# An antibody meets a bacterial cupin

The starting design is an antibody Fv modelled against a bacterial cupin type-2 domain-containing protein. Its VH loops gather around an acidic target loop, while its VL loops spread across neighbouring loops and a short helix.

Target sequence: MPNILRATDRPTDAPRTIKFEGGHYGADVSFFAVVSDPGKRVGLHVHPYTEIWMVQEGMVRFRAGEEIVEAEPGDIMIVEPETAHGFENIGDGVLKMMCIHDAPGITQTFLDPDDA

Starting design: VH: EVQLQESGPSLVKPSQTLSLTCSVTGDVKSVNAVSWIRKFPGNKLEYMGYILRDGRTYYHPSLKSRISITRDTSKNQYYLQLNSVTTEDTATYYCASSPYSVWGAGTTVTVSS VL: DIVLTQSPATLSVTPGDSVSLSCRASQSVNFALHWYQQKSHESPRLLIKYARTLLSGIPSRFSGSGSGTDFTLSINSVETEDFGMYFCQQLEQLPYTFGGGTKLEIK

Predicted structure:
């Protein structure tokens, strides 16, 4: 019998962005399923593991290391460990993307504490 | 495979600046960050800080006023500078790579008159 | 700062014994807990990353378990090369911190 986390079982006050930590289920990967409004941004942070971003809806501006890249639905961004990165929703609608973390739990270290 | 090796003086006088070098050889492209860690007498380990591939740094708050971590990417070398040392800075100093935490052999520094 | 408390401070065992080493965090570190081995006059060697993932080249007699605040490093059938110091390290929150260590020694 598979382990099923039903959307209808989430609390009514749960955030729109889903945080899943696979270690609780015997998995070695975790993710955010991001839902972000226009103009929202996440400041620079690092992880000690690889992160993979896939844009599902909307437009995003990624900062990774010294690179700034704009991405659209279907685009995949791979961020190496210990690379400073962040993003901004630059579209006029909602941004939806998967942010997959290559670890059983999510660890984020913000480079500017005010961005946490 | 990556290898790290610390070098620098073994004796530093109080109030002077401690300067150490971490030399990285082998698979240098696999190193995304370098950390400095020290081990005090009595086996206590303290994480001092790091430098990322893009040059951004983090310093332990207790050291922030006197520590500097820098690098020279053309030489694959990383540097630790600790100003105004006291006898409490006597320790074995290590550099370590990220993500897979390969440590150097360590270098023992004694701070004494 | 997150304090990691390792117990016991010393384990005296005979080769062939199985042992468990404890690391307890003062607050949750989720899965961000590494285990190191340091033998006399050697640098630390990473054994286990993220609580349970064994690094390549580390013998399968080593294993890790736990999450949150309570973590265990287990060694099935200790071998003579296993004697030395064992440290846990948390990477959930800066400054990263280490436990005080457990010395594994021959009885």
């Amino acid at each position: 019998m598979p382990n099923i986390l039903r959307a209808t079982d989430r609390p009514t006050d749960a955030p729109r962005t889903i945080k899943f930590e696979g270690g609780h289920y015997g998995a070695d990967v975790s993710f955010f399923a991001v839902v972000s409004d226009p103009g929202k941004r996440v400041g620079l942070h690092v992880h000690p593991y690889t992160e993979i971003w896939m844009v599902q809806e909307g437009m995003v501006r990624f900062r990774a290391g010294e690179e700034i890249v704009e991405a659209e639905p279907g685009d995949i961004m791979i961020v190496e460990p210990e690379t400073a990165h962040g993003f901004e929703n630059i579209g006029d609608g909602v941004l939806k993307m998967m942010c997959i973390h290559d670890a059983p739990g999510i660890t984020q270290t913000f480079l500017d504490p005010d961005d946490a | 495979e990556v290898q790290l090796q610390e070098s620098g003086p073994s004796l530093v006088k109080p109030s002077q600046t401690l300067s150490l070098t971490c030399s990285v050889t082998g698979d240098v492209k696999s190193v995304n960050a370098v950390s400095w860690i020290r081990k005090f007498p009595g086996n206590k380990l303290e994480y001092m800080g790091y430098i990322l591939r893009d040059g951004r740094t983090y310093y332990h708050p207790s050291l922030k006023s006197r520590i500097s971590i820098t690098r020279d990417t053309s030489k694959n070398q990383y540097y630790l500078q600790l100003n105004s040392v006291t006898t409490e800075d006597t320790a074995t100093y290590y550099c370590a790579s990220s993500p897979y935490s390969v440590w150097g052999a360590g270098t023992t520094v004694t701070v004494s008159s | 700062d997150i304090v990691l408390t390792q117990s016991p401070a010393t384990l005296s065992v005979t080769p062939g014994d199985s042992v468990s080493l404890s690391c307890r965090a003062s607050q949750s570190v989720n899965f961000a807990l590494h285990w190191y081995q340091q033998k006399s006059h050697e640098s630390p060697r990473l054994l286990i990353k993220y609580a349970r993932t064994l690094l390549s080249g580390i013998p399968s007699r080593f294993s890790g378990s736990g999450s949150g605040t309570d973590f265990t490093l287990s060694i099935n059938s200790v071998e003579t090369e296993d004697f030395g110091m064992y440290f846990c390290q948390q990477l959930e929150q800066l400054p990263y911190t280490f436990g005080g260590g457990t010395k594994l020694e021959i009885k």

Numbering is sequential along each chain. Binder residues carry a VH or VL label, and unlabelled residues belong to the target. VH sits mainly against E80, P81 and E82, while VL F31 and VL Y50 lay their rings around P104. All structures and binding effects here are inferred by computation rather than measured. Each variant is built on, and compared with, the best design so far, called the baseline.

## The acidic loop and the surface around P104

Q: What happens with VH N32->I and VL Y50->L?

A: The variant ranks worse. Isoleucine lies against the acidic loop but cannot keep the hydrogen bond from VH N32 to the P81 backbone. Leucine reaches only Y49, where the tyrosine ring also covers P48, A103 and P104. Either loss could be responsible.

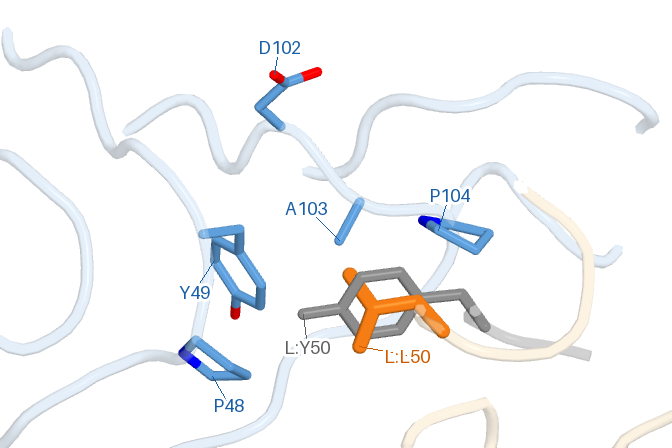
VL Y50->L beside P48, Y49 and P104, with the old side chain gray, the new one orange and target residues blue. Only one of the repeated predictions is pictured each time, with dashes for its possible hydrogen bonds; some don't hold up in repeat predictions, and the text doesn't count them.

Q: How do VH A33->R and VH S98->Y fare?

A: They rank far worse. Both original side chains are small and rest against E82, so two bulky replacements may crowd it. The variant cannot be placed reliably on the target, which leaves that explanation untested.

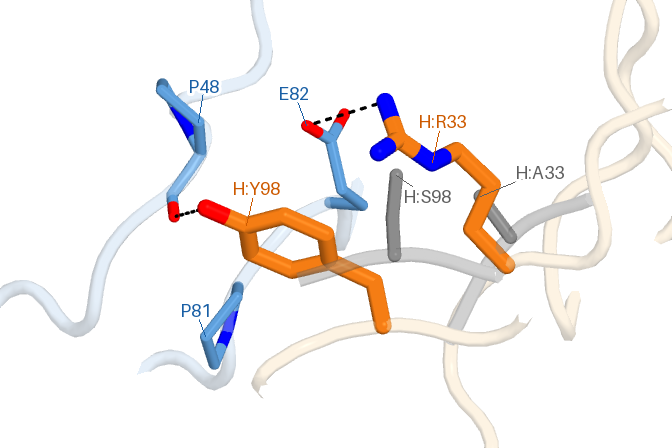
VH A33->R and VH S98->Y near P48, P81 and E82.

Q: What about VH A33->M with VL R52->W?

A: The modelled interaction gets stronger, and this becomes the baseline. Methionine keeps the contact with E82. Tryptophan trades arginine's salt bridge to D28 and its backbone hydrogen bonds for packing against G23 and P104, plus a hydrogen bond to D28. Elsewhere, VL Y50 gains a hydrogen bond to T107 and VH R53 loses its salt bridge to E80. The broad ring may outweigh the lost polar contacts, though methionine could also contribute.

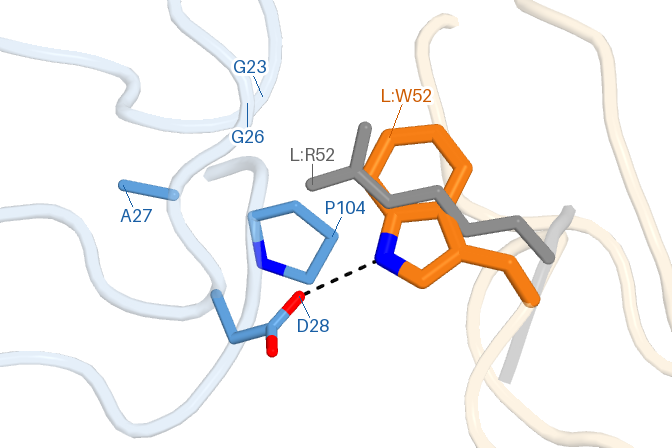
VL R52->W among G23, D28 and P104.

Q: What comes of VH S98->A and VL E92->R?

A: This pair ranks worse. Alanine only grazes E82, where serine sits snugly, and VL position 92 stays at the fringe of T107 with either charge. VL Y50 also loses its bond to T107, so the variant seems to shed contact without replacing it.

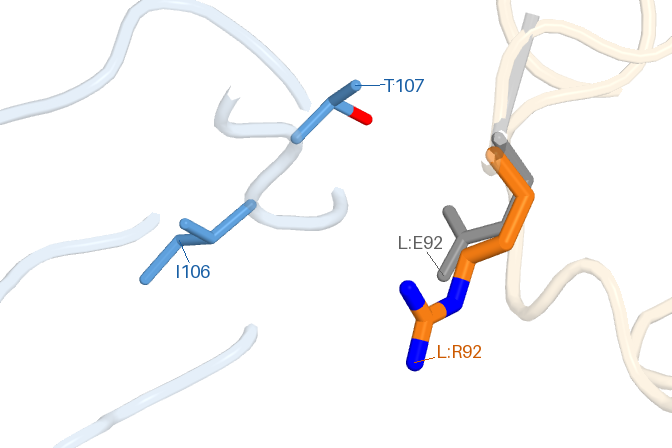
VL E92->R beside I106 and T107.

Q: Where do VL N30->T and VL F31->W lead?

A: To a weaker modelled interaction. Threonine drops asparagine's hydrogen bond to E21, and the bond from VL Y50 to T107 goes too. Tryptophan keeps phenylalanine's contacts and extends to E21, but that extra coverage apparently does not compensate.

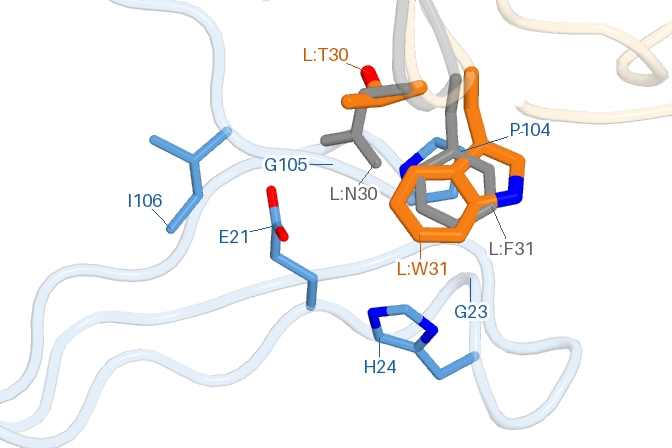
VL N30->T and VL F31->W near E21, H24 and P104.

## VH CDR2 and the loops around it

Q: What is the effect of VH D54->W with VL Y50->N?

A: The design ranks far worse. No dependable bound arrangement emerges, so only the old contacts offer clues. Asparagine removes the ring covering P48, Y49, A103 and P104, while tryptophan adds bulk where aspartate just brushes A84.

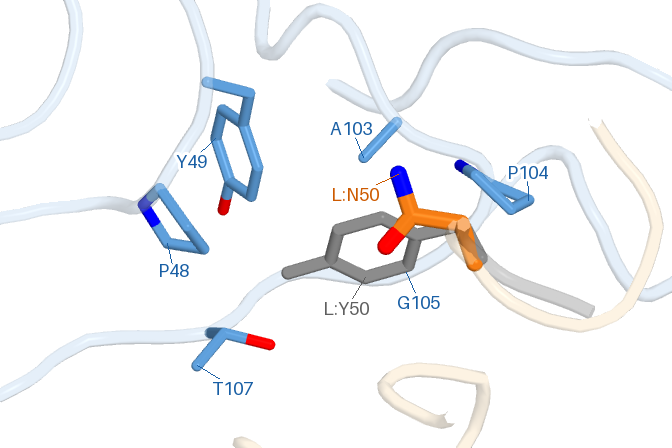
VL Y50->N beside P48, Y49, P104 and T107.

Q: And VH R56->Y with VL Y50->F?

A: This variant ranks better, and both substitutions carry forward. Arginine at VH 56 contacts L111, whereas tyrosine also reaches L44 and A84, a nonpolar patch that plausibly suits a ring. Phenylalanine preserves the packing of VL Y50 without its hydroxyl, and T107 now hydrogen-bonds to VL E92 instead. At VL 50, the ring appears to matter more than the hydroxyl.

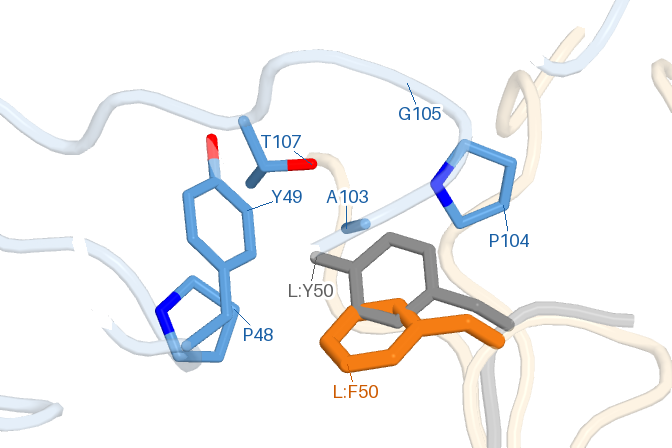
VL Y50->F beside P48, Y49, P104 and T107.

Q: What do VH D54->E and VL Y96->P do?

A: They strengthen the modelled interaction and join the baseline. Glutamate, one carbon longer than aspartate, settles against G65 and A84 and hydrogen-bonds to the A84 backbone. Proline gives up a faint contact with T109, while VL L91 comes to rest on P48. Better reach is a likely contributor, though proline may help by reshaping its loop.

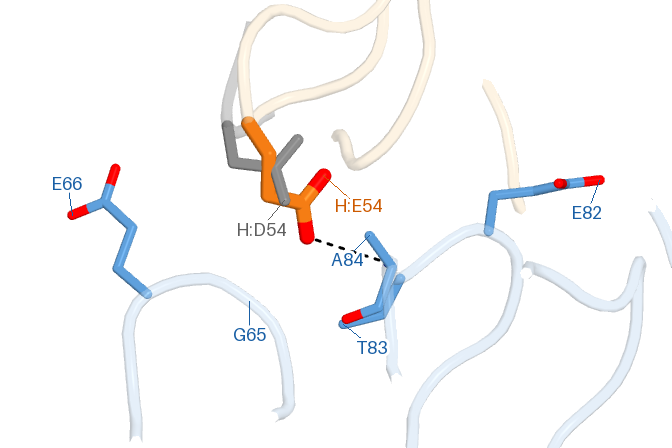
VH D54->E near G65, T83 and A84.

Q: How does VH E54->R with VL E92->S compare?

A: It ranks far worse. Arginine hydrogen-bonds to the G65 backbone but leaves A84, and serine loses the bond to T107. Arginine's side chain donates hydrogen bonds where glutamate's accepts them, so it probably cannot serve the same backbone partner. The cost could come from either chain.

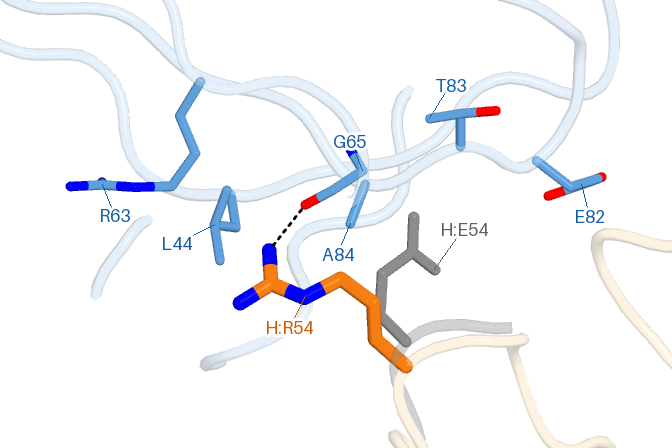
VH E54->R near R63, G65 and A84.

Q: What follows from VH E54->D and VH P99->A?

A: The ranking is about the same, so the baseline stays. Aspartate loses the A84 bond, and VL L91 leaves P48. Alanine exchanges proline's packing against P81 for a hydrogen bond from its own backbone to E82, while VH N32 gains one to T83. These gains and losses may cancel.

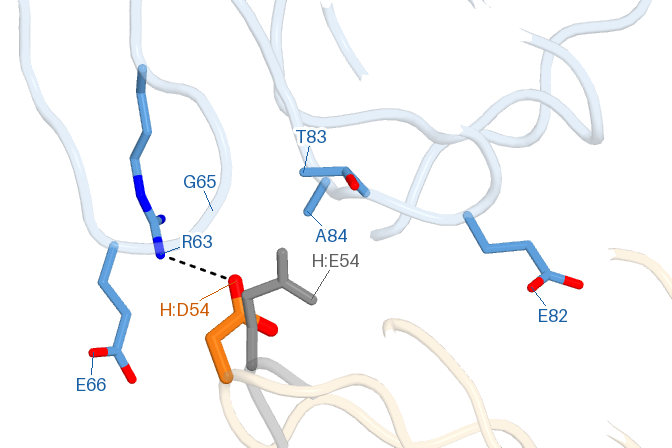
VH E54->D near G65, E66 and A84.

Q: What about VH E54->T and VH Y56->P?

A: The modelled interaction weakens. Threonine retains G65 but loses A84 and its backbone bond. Proline retains L111 but loses L44 and A84. Both side chains seem too short to span this surface, and proline may also distort the loop.

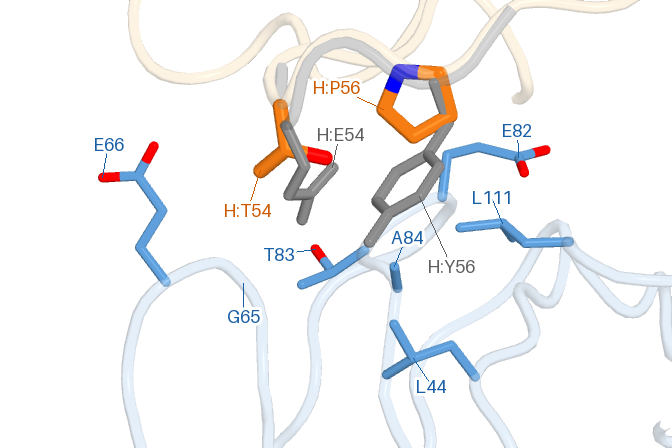
VH E54->T and VH Y56->P near L44, G65, A84 and L111.

## Around P81 and T107

Q: How do VH P99->T and VL A32->I fare?

A: They rank roughly level with the baseline and are not kept. Threonine meets P81 as proline does. Isoleucine fills out toward G105 and T107, which alanine hardly reaches. VH S98 gains packing against E82 and the VL E92 backbone bonds to T107, but VL L91 leaves P48. The contacts do not explain why these additions bring no benefit.

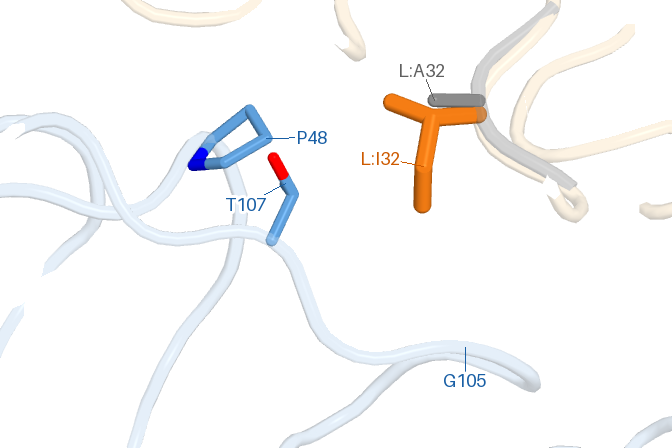
VL A32->I near P48, G105 and T107.

Q: What happens with VH N32->D and VH Y56->F?

A: The variant ranks worse. Asparagine hydrogen-bonds to E80 and the P81 backbone. Aspartate loses those bonds and puts a negative charge beside E80. Phenylalanine keeps tyrosine's packing, so repulsion is the likelier cause, although the missing hydroxyl cannot be ruled out.

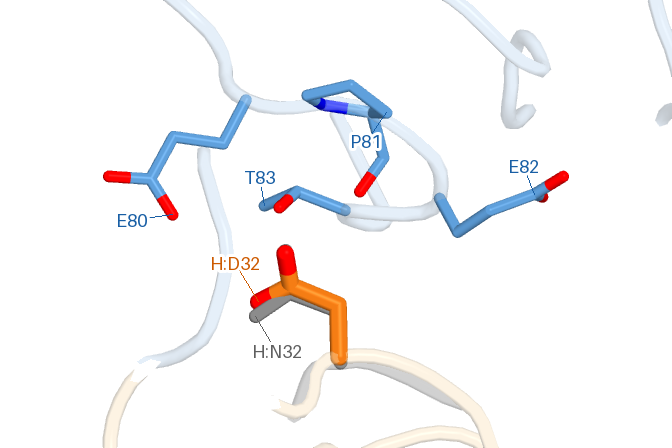
VH N32->D beside E80, P81 and E82.

## From A84 across to the helix

Q: What is the result of VH L52->G with VH E54->Q?

A: A weaker modelled interaction. Glycine removes the side chain resting on L111, while glutamine keeps the A84 backbone bond and adds contact with T83. VH Y56 shifts from L44 toward V46 and the E82 backbone, and VH N32 loses its packing against E82. The missing leucine may unsettle the loop, though losing glutamate's charge could matter too.

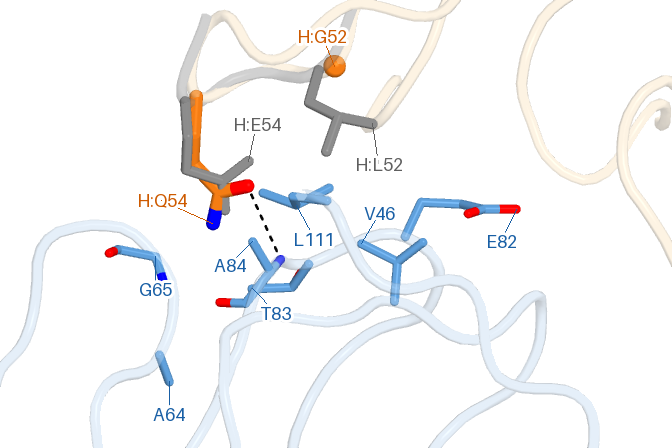
VH L52->G and VH E54->Q near G65, A84 and L111.

Q: Where do VH E54->Y and VL N30->D land?

A: They rank worse than the baseline. Tyrosine lies against G65 and E66 but gives up the A84 bond. Aspartate replaces a hydrogen bond to E21 with a nearby like charge. Each plausibly spoils a polar match.

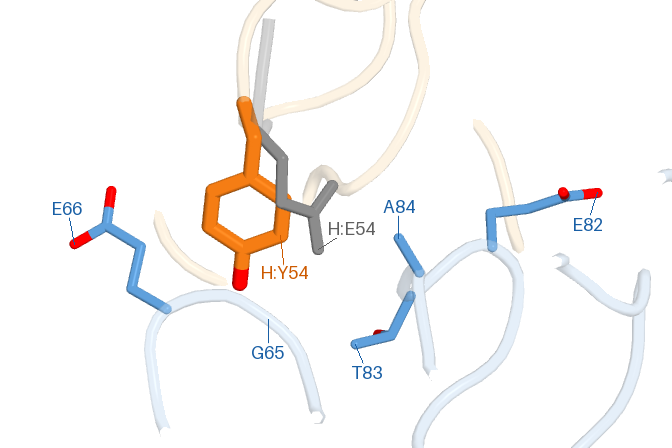
VH E54->Y near G65, E66 and A84.

Q: What do VH Y56->F and VL F31->L do?

A: The modelled interaction gets weaker. Phenylalanine at VH 56 again covers L44, A84 and L111. Leucine at VL 31 holds P104 but loses G23, H24 and G105, and VL E92 loses its T107 bond. Reduced coverage of the helix is the more apparent cause, though neither substitution is tested alone.

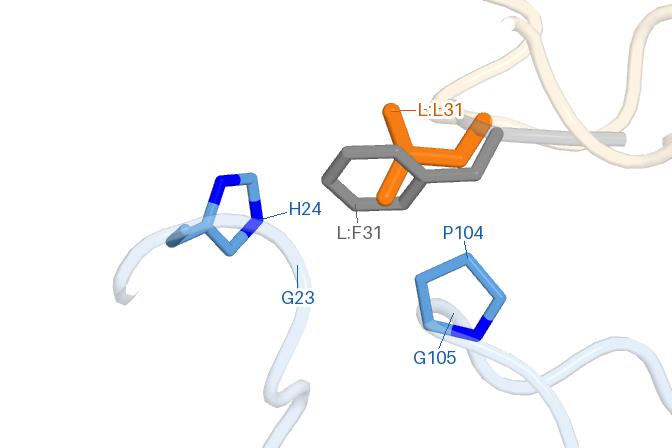
VL F31->L beside G23, H24, P104 and G105.

## What this target wants

The best design ranks far better than the start. It carries VH A33->M, VH D54->E, VH R56->Y, VL Y50->F, VL R52->W and VL Y96->P.

Final design: VH: EVQLQESGPSLVKPSQTLSLTCSVTGDVKSVNMVSWIRKFPGNKLEYMGYILREGYTYYHPSLKSRISITRDTSKNQYYLQLNSVTTEDTATYYCASSPYSVWGAGTTVTVSS VL: DIVLTQSPATLSVTPGDSVSLSCRASQSVNFALHWYQQKSHESPRLLIKFAWTLLSGIPSRFSGSGSGTDFTLSINSVETEDFGMYFCQQLEQLPPTFGGGTKLEIK

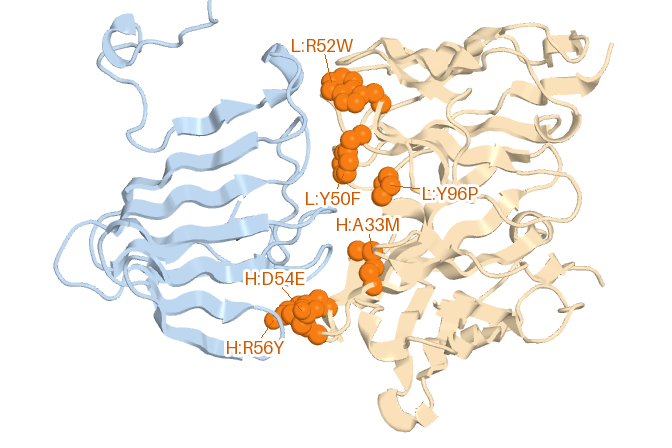
The final complex, with the target pale blue, the binder pale orange and side chains that differ from the start shown as orange spheres.

Because the substitutions come in pairs, preferences at single positions are inferences. The predictions favor aromatic coverage around P104, supplied by VL F31, VL F50 and VL W52. They also favor nonpolar packing around L111, from VH L52 and the ring of VH Y56. Beside E82, a flexible methionine fits at VH 33.

For polar contacts, the predictions favor neutral asparagines at VH 32 and VL 30, facing the acidic E80 and E21. Glutamate suits VH 54, where it reaches the A84 backbone, and VL 92, where it meets T107.

The modelled results argue against placing aspartate opposite E80 or E21, putting bulky residues at VH 33 and VH 98 together, stripping side chains from the L111 patch, or replacing the rings at VL 31 and VL 50 with smaller, nonaromatic groups.